The target is a bacterial endonuclease with this sequence: MYTVYIIQSEKNARYYIGYTHELENRLKYHNSGATRSTRPYRPWKIVYTEMFRTKKEAWLREHKIKSYKGGEAFKKLLLGGVA

The starting binder is a nanobody (VHH), numbered sequentially along its chain: EVQLVESGGGLVQPGGSLRLSCAASGRTSSIRVMAWYRQAPGKGRELVAGILGGDITYYADSVKGRFTISRDNAKNTLYLQMNSLRPEDTAVYYCAARTPVLDPSGRGKPKVSDYWGQGTLVTVSS

Predicted starting complex, target first:
């Protein structure tokens, strides 16, 4: 199982999008400062998760979400289409 | 667990204004996003406006320039200022909050806990 995740910086509200098979460990690495791209904006909190059975599905979904470039589709994703 | 209570609805003439409030209580620190939805009679709920972390906002095209979403984190209260109201804005307005939840086992679908208020009626009529 692979998790596509979105985390948001508590420092400057920036978003980071990734995927992983071990989300708790991956979040710890972001908040520990081990990842250069996320280190300056720690701490990070999860704001979205989505699970997939295969790495390919997660990869495709991550790239789709990144293609929103933080626009209206991205905001709608995070707000949820609550039925 | 989170509870949401809306207030501020009422009867108003076209062109008028109302301010809706949504008081949040319970485990409010787990809330990541808040939004206003509305449901007109015989229709589905539609997203009206939302507020994300860092006070990033979203508005539906039908309300842009007329409605303003805001929140007071000290009071755990979400607001919707509605100006230049039109008869088509008539609906029950709902406050919603989302709390993304980790599934550490990796099983099943992504989990998001959605919380809803009971709604407040806004009627725009001459």

All structures and outcomes here are computed predictions, not laboratory measurements.

## Design 1: G54N

With G54N in CDR2, the nanobody is expected to be a much weaker binder than the starting sequence, which serves as the reference until a design improves on it. G54 only grazes target Q8 and A13, and with asparagine there the binder cannot be placed reliably. The loop may need glycine's small size or backbone freedom.

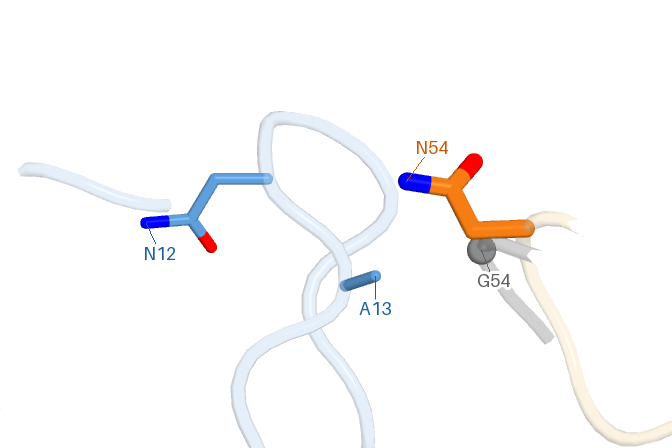
G54N near target N12 and A13, with the old side chain in gray, the new one in orange and target residues in blue. These views use one predicted model apiece and draw its polar contacts as dashes; the text counts only contacts that most of the models share.

## Design 2: A35I

A35I, in CDR1, is predicted to impair binding. The alanine lies just within reach of target L79, while the isoleucine version yields no dependable complex. A larger, branched side chain probably lacks room here.

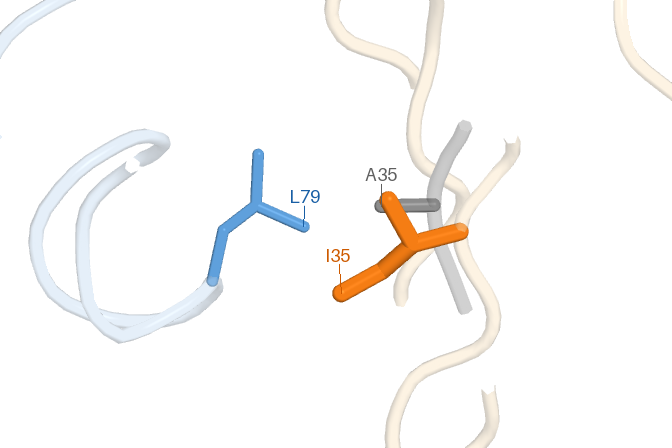
A35I beside target L79.

## Design 3: T57V

Predicted affinity falls with T57V in CDR2. Either residue hydrogen-bonds to target K75 through its backbone, so the differences lie elsewhere. Binder R32 loses its hydrogen bond to the backbone of target I46, and the backbone bond to target Q8 passes from binder G53 to L52, which also bonds to target Y15. Valine resembles threonine in shape but has no hydroxyl, suggesting that this group helps hold the loop in position.

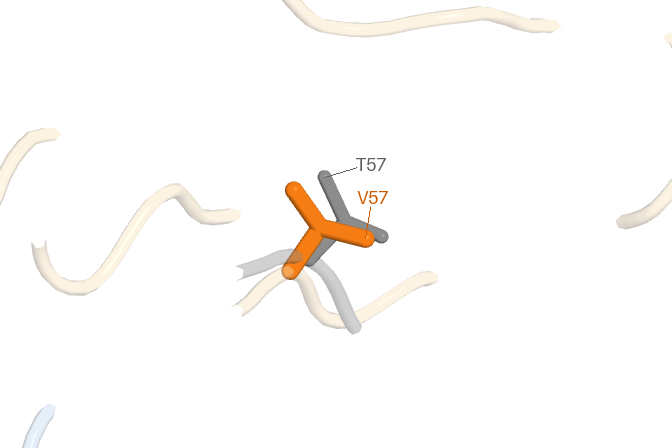
T57V, with no target residue close enough to be drawn.

## Design 4: R98L

R98L, in CDR3, makes a poorer predicted binder. Arginine lies against target L79 and G80, whereas leucine meets target V82 instead. Binder R107 and P110 pick up target M51 and Y48, respectively, but binder P100 leaves target V47, L102 leaves target L23, and R32 loses its bond to target I46. The long arginine may help set how CDR3 rests on the target.

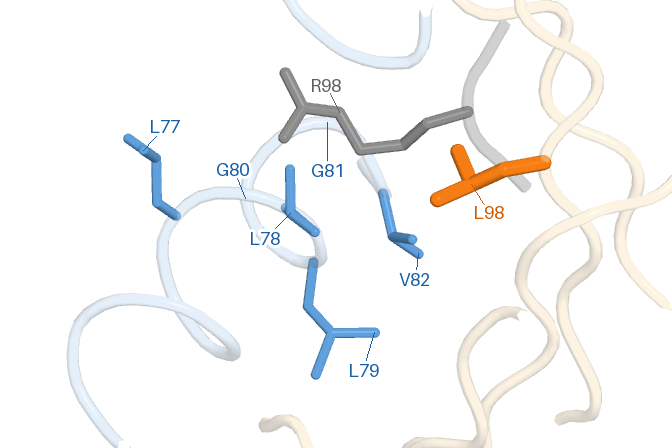
R98L alongside the target stretch from L77 to V82.

## Design 5: L52Q

The CDR2 substitution L52Q is predicted to impair binding severely. Leucine nestles against target K75, L78 and L79, and with glutamine no reliable binding arrangement emerges. The target's leucines and the hydrocarbon stem of its lysine form a greasy surface that probably suits a polar amide poorly.

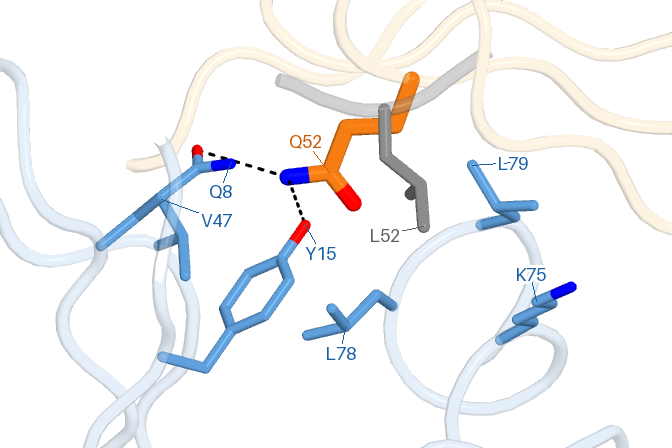
L52Q among target Q8, Y15, V47, K75, L78 and L79.

## Design 6: P100I

With P100I in CDR3, predicted affinity rises sharply, and this design becomes the reference. Proline rests on target V47, while isoleucine covers both I46 and V47 on the same strand. Fuller hydrophobic contact with that strand plausibly explains the gain, though freeing the backbone from proline's ring may also help. The gain comes even though binder L102 parts from target L23 and binder P110 from target M51.

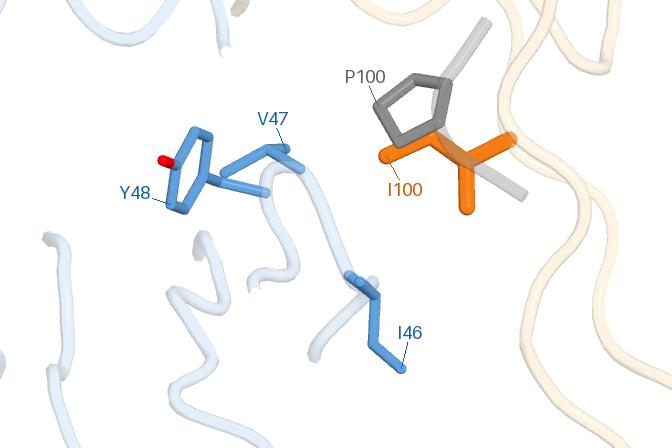
P100I next to target I46, V47 and Y48.

## Design 7: G54N

Added to the P100I reference, G54N gives a poorer predicted binder. Glycine's light touch on target Q8 and A13 gives way to an asparagine with no lasting contact. The neighboring binder G53 loses its backbone bond to target Q8, binder L52 trades target K75 for V47, and binder L47 leaves target L79. Binder L102 gains target L23 and E24, but the disturbance of CDR2 appears to matter more.

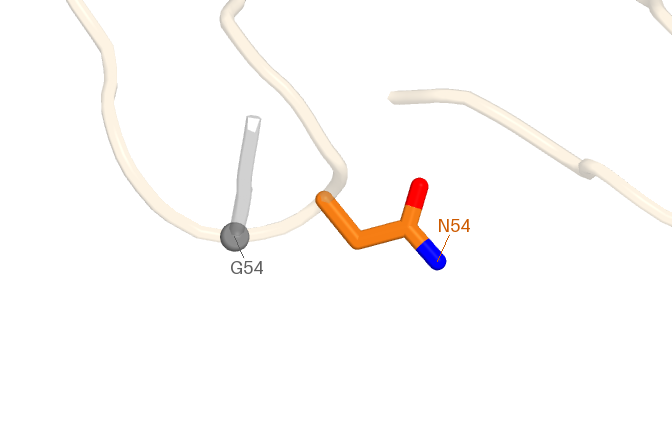
G54N, with the old binder laid onto the new pose and no target residue near enough to be drawn.

## Design 8: D114M

D114M, in CDR3, leaves predicted affinity about the same and is not carried forward. In the reference, the aspartate has no persistent target contact, and methionine only brushes target L79. So marginal a contact seems to offer little reward for a hydrophobic side chain.

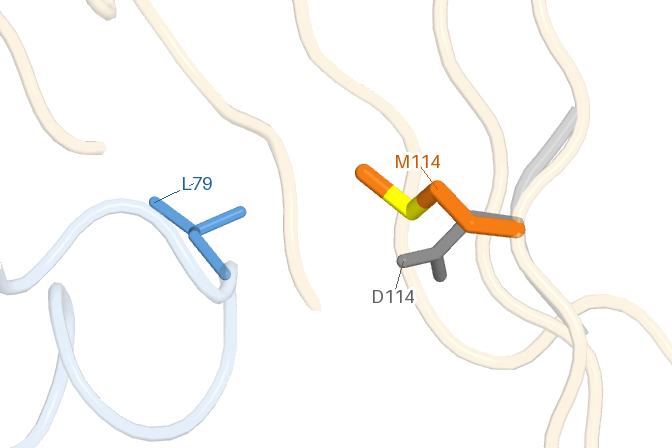
D114M near target L79.

## Design 9: K109Q

The K109Q design is expected to bind about as well as the reference, which stays in place. Both side chains at this CDR3 position lean on target M51, and glutamine adds a hydrogen bond to target T3. Such a bond may be worth little if it merely replaces bonds to water.

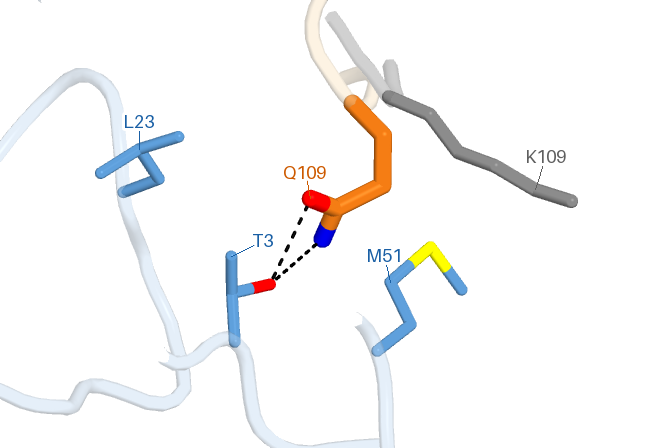
K109Q with target T3, L23 and M51.

## Design 10: I100V

Predicted binding holds steady with I100V, and isoleucine is retained. The shorter valine keeps the contact with target I46 but gives up V47. Since proline reached V47 alone and fared much worse than isoleucine, I46 looks like the more important partner.

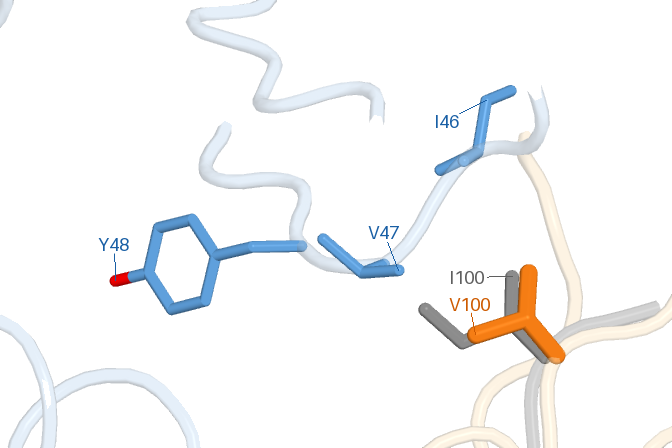
I100V beside target I46, V47 and Y48.

## Design 11: G53E

G53E, in CDR2, is predicted to impair binding. Glutamate preserves glycine's backbone hydrogen bond to target Q8, lies against that residue and forms a salt bridge with target K45. Binder L102 also gains target E24, but binder L52 comes away from target K75. An exposed salt bridge often adds little, and it may not repay the cost of fitting a side chain into this glycine-rich loop.

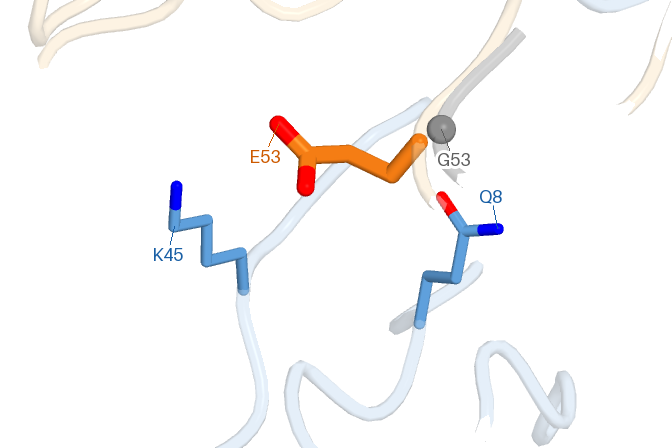
G53E with target Q8 and K45.

## Design 12: R107N

R107N makes no appreciable difference to predicted affinity and is not kept. This CDR3 residue skims target E22 as arginine and target E24 as asparagine, while binder L47 loses contact with target L79. Despite the acidic residues nearby, the positive charge seems to contribute little.

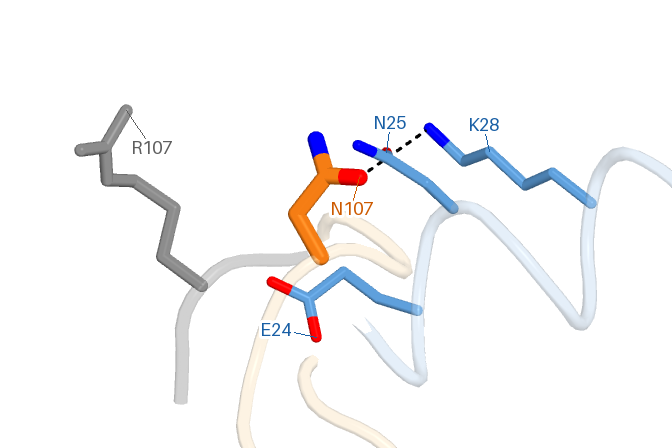
R107N near target E24, N25 and K28, with the old binder laid onto the new pose.

## Design 13: I56M

With I56M in CDR2, the nanobody is expected to be a weaker binder. Both residues sit against target Y15 and K75, so the contacts do not explain the result. One possibility is that the stiffer, branched isoleucine gives up less freedom on binding than flexible methionine.

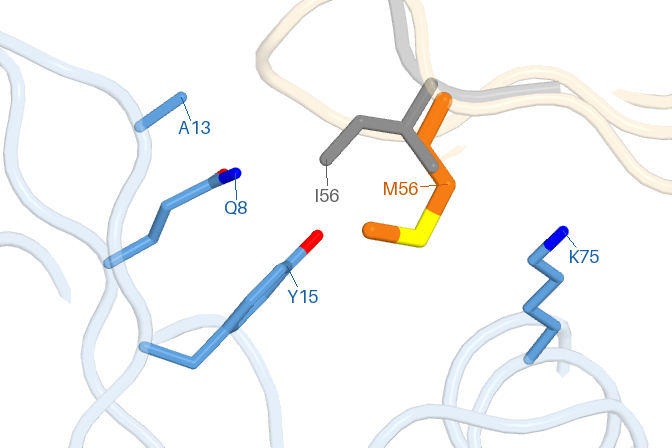
I56M among target Q8, A13, Y15 and K75.

## Design 14: I100L

I100L gives a comparable predicted binder, so the reference keeps isoleucine. Like valine, leucine holds on to target I46 and lets go of V47. The position appears to want an aliphatic side chain that reaches I46, with little regard for where it branches.

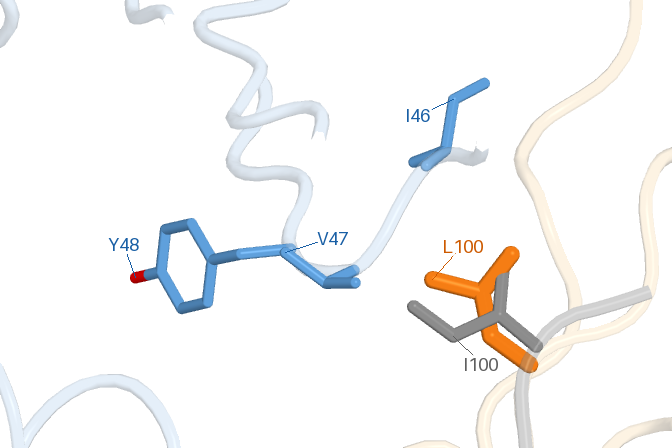
I100L next to target I46, V47 and Y48.

## Design 15: G50W

Predicted affinity falls steeply with G50W in CDR2. Glycine makes only faint contact with target L79, and the tryptophan variant has no trustworthy placement on the target. The bulky ring probably intrudes on space that the target helix needs, much as isoleucine may at binder position 35.

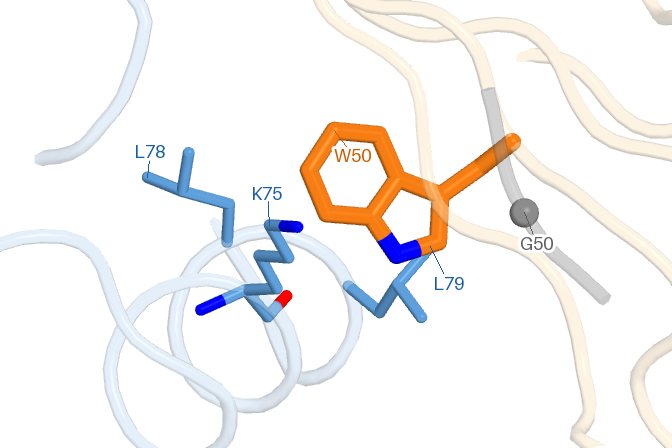
G50W with target K75, L78 and L79.

## Design 16: G54P

G54P yields a poorer predicted binder. Proline makes firmer contact with target A13 than glycine does, and binder L102 gains target L23 and E24. However, the backbone bond to target Q8 shifts from binder G53 to L52, binder Y58 leaves target E72, and binder R32 moves away from the like charge of target K45. With both proline and asparagine disfavored, the loop's shape likely depends on glycine here.

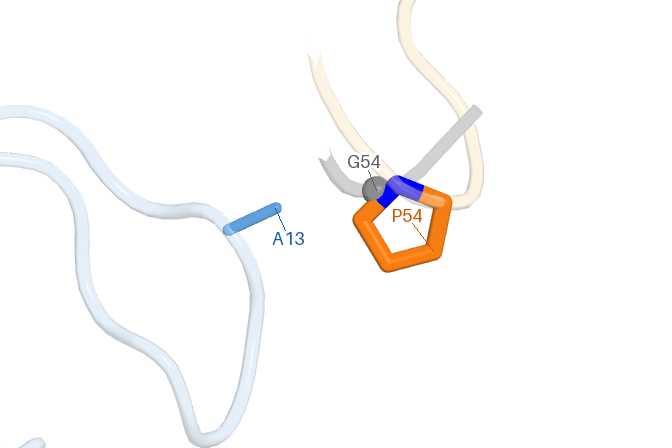
G54P beside target A13.

## Design 17: V33A

V33A, in CDR1, is predicted to improve binding, and it joins P100I in the new reference. Valine presses on target L79, whereas alanine only lightly touches target L78, L79 and V82. Binder L47 also loses L79, so added contact does not account for the gain. The smaller side chain may let the target helix settle more comfortably against the binder.

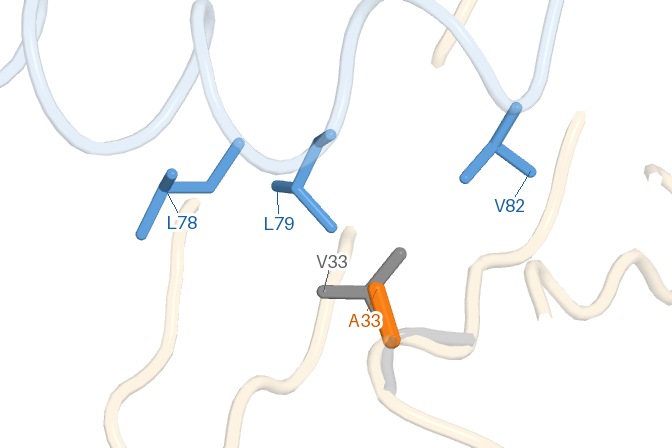
V33A near target L78, L79 and V82.

## Design 18: R32Y

The CDR1 substitution R32Y is expected to make a much weaker binder. Arginine lies along target K45 and V47 and hydrogen-bonds to the backbone of target I46. Tyrosine still touches V47 and bonds to its backbone instead, while binder P110 loses target L23 and binder D114 loses target V82. Arginine's reach and its bond to I46 appear to outweigh any repulsion from the positive K45.

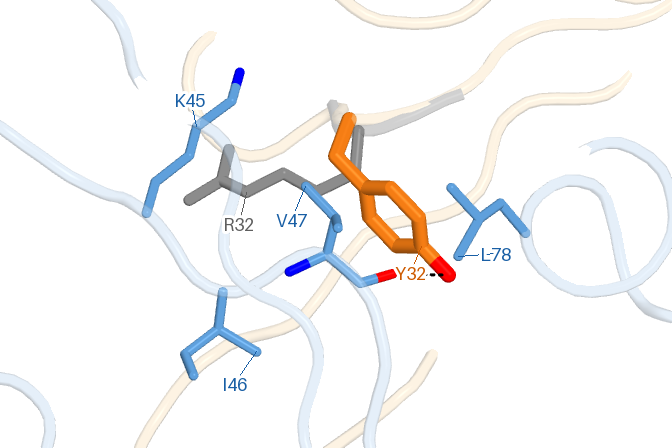
R32Y with target K45, I46, V47 and L78.

## Design 19: L52Q

When L52Q is added to the V33A+P100I reference, predicted affinity falls sharply. Glutamine hydrogen-bonds to target Q8 and Y15 and rests against target Y15, V47 and L79, but lacks leucine's contacts with target K75 and L78. The backbone bonds from binder G53 to target Q8 and from binder T57 to target K75 disappear, and binder D61 moves away from the like charge of target E72. The new polar contacts seem a poor exchange for the hydrophobic fit and backbone anchoring of CDR2.

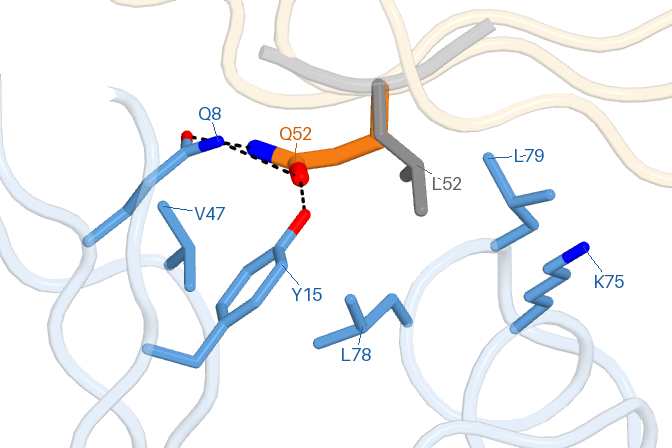
L52Q surrounded by target Q8, Y15, V47, K75, L78 and L79.

## The best design and what the target favors

The best design is V33A+P100I, which is expected to be a much stronger binder than the starting nanobody and has a confidently predicted interface.

Its sequence is: EVQLVESGGGLVQPGGSLRLSCAASGRTSSIRAMAWYRQAPGKGRELVAGILGGDITYYADSVKGRFTISRDNAKNTLYLQMNSLRPEDTAVYYCAARTIVLDPSGRGKPKVSDYWGQGTLVTVSS

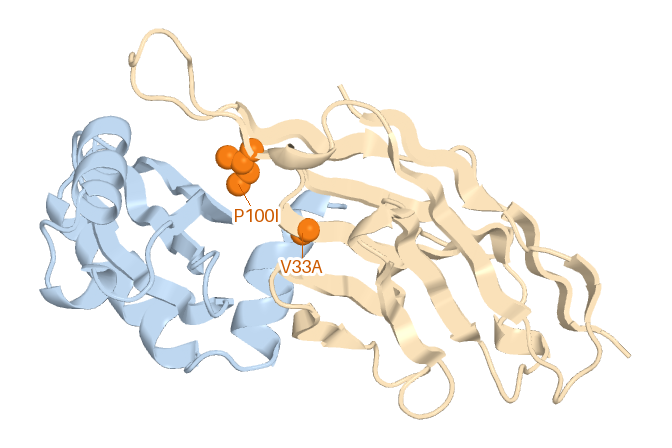
The whole final complex, with the target in pale blue, the binder in pale orange and the V33A+P100I side chains as orange spheres.

The predictions favor a binder that grips both the target strand around I46 and the target helix around K75 to L79. On the strand, they favor isoleucine, valine or leucine at binder position 100, and arginine at 32 to bond to the backbone of target I46. On the helix side, they favor hydrophobic leucine at 52 and isoleucine at 56, along with threonine at 57 and arginine at 98. Binder Y58 lies along the helix, K64 forms a salt bridge with target E72, and binder Y37 and W116 cover target V82 and A83, although no substitution tests these positions.

Small residues are favored at several binder positions: alanine at 33 and 35 and glycine at 50 near target L79, and glycine at 53 and 54 near target Q8. The predictions argue against adding bulk at these sites, placing a polar amide at 52, or gaining hydrogen bonds and salt bridges at the expense of CDR2's fit. The substitutions tried at binder positions 107, 109 and 114 offer no clear predicted gain.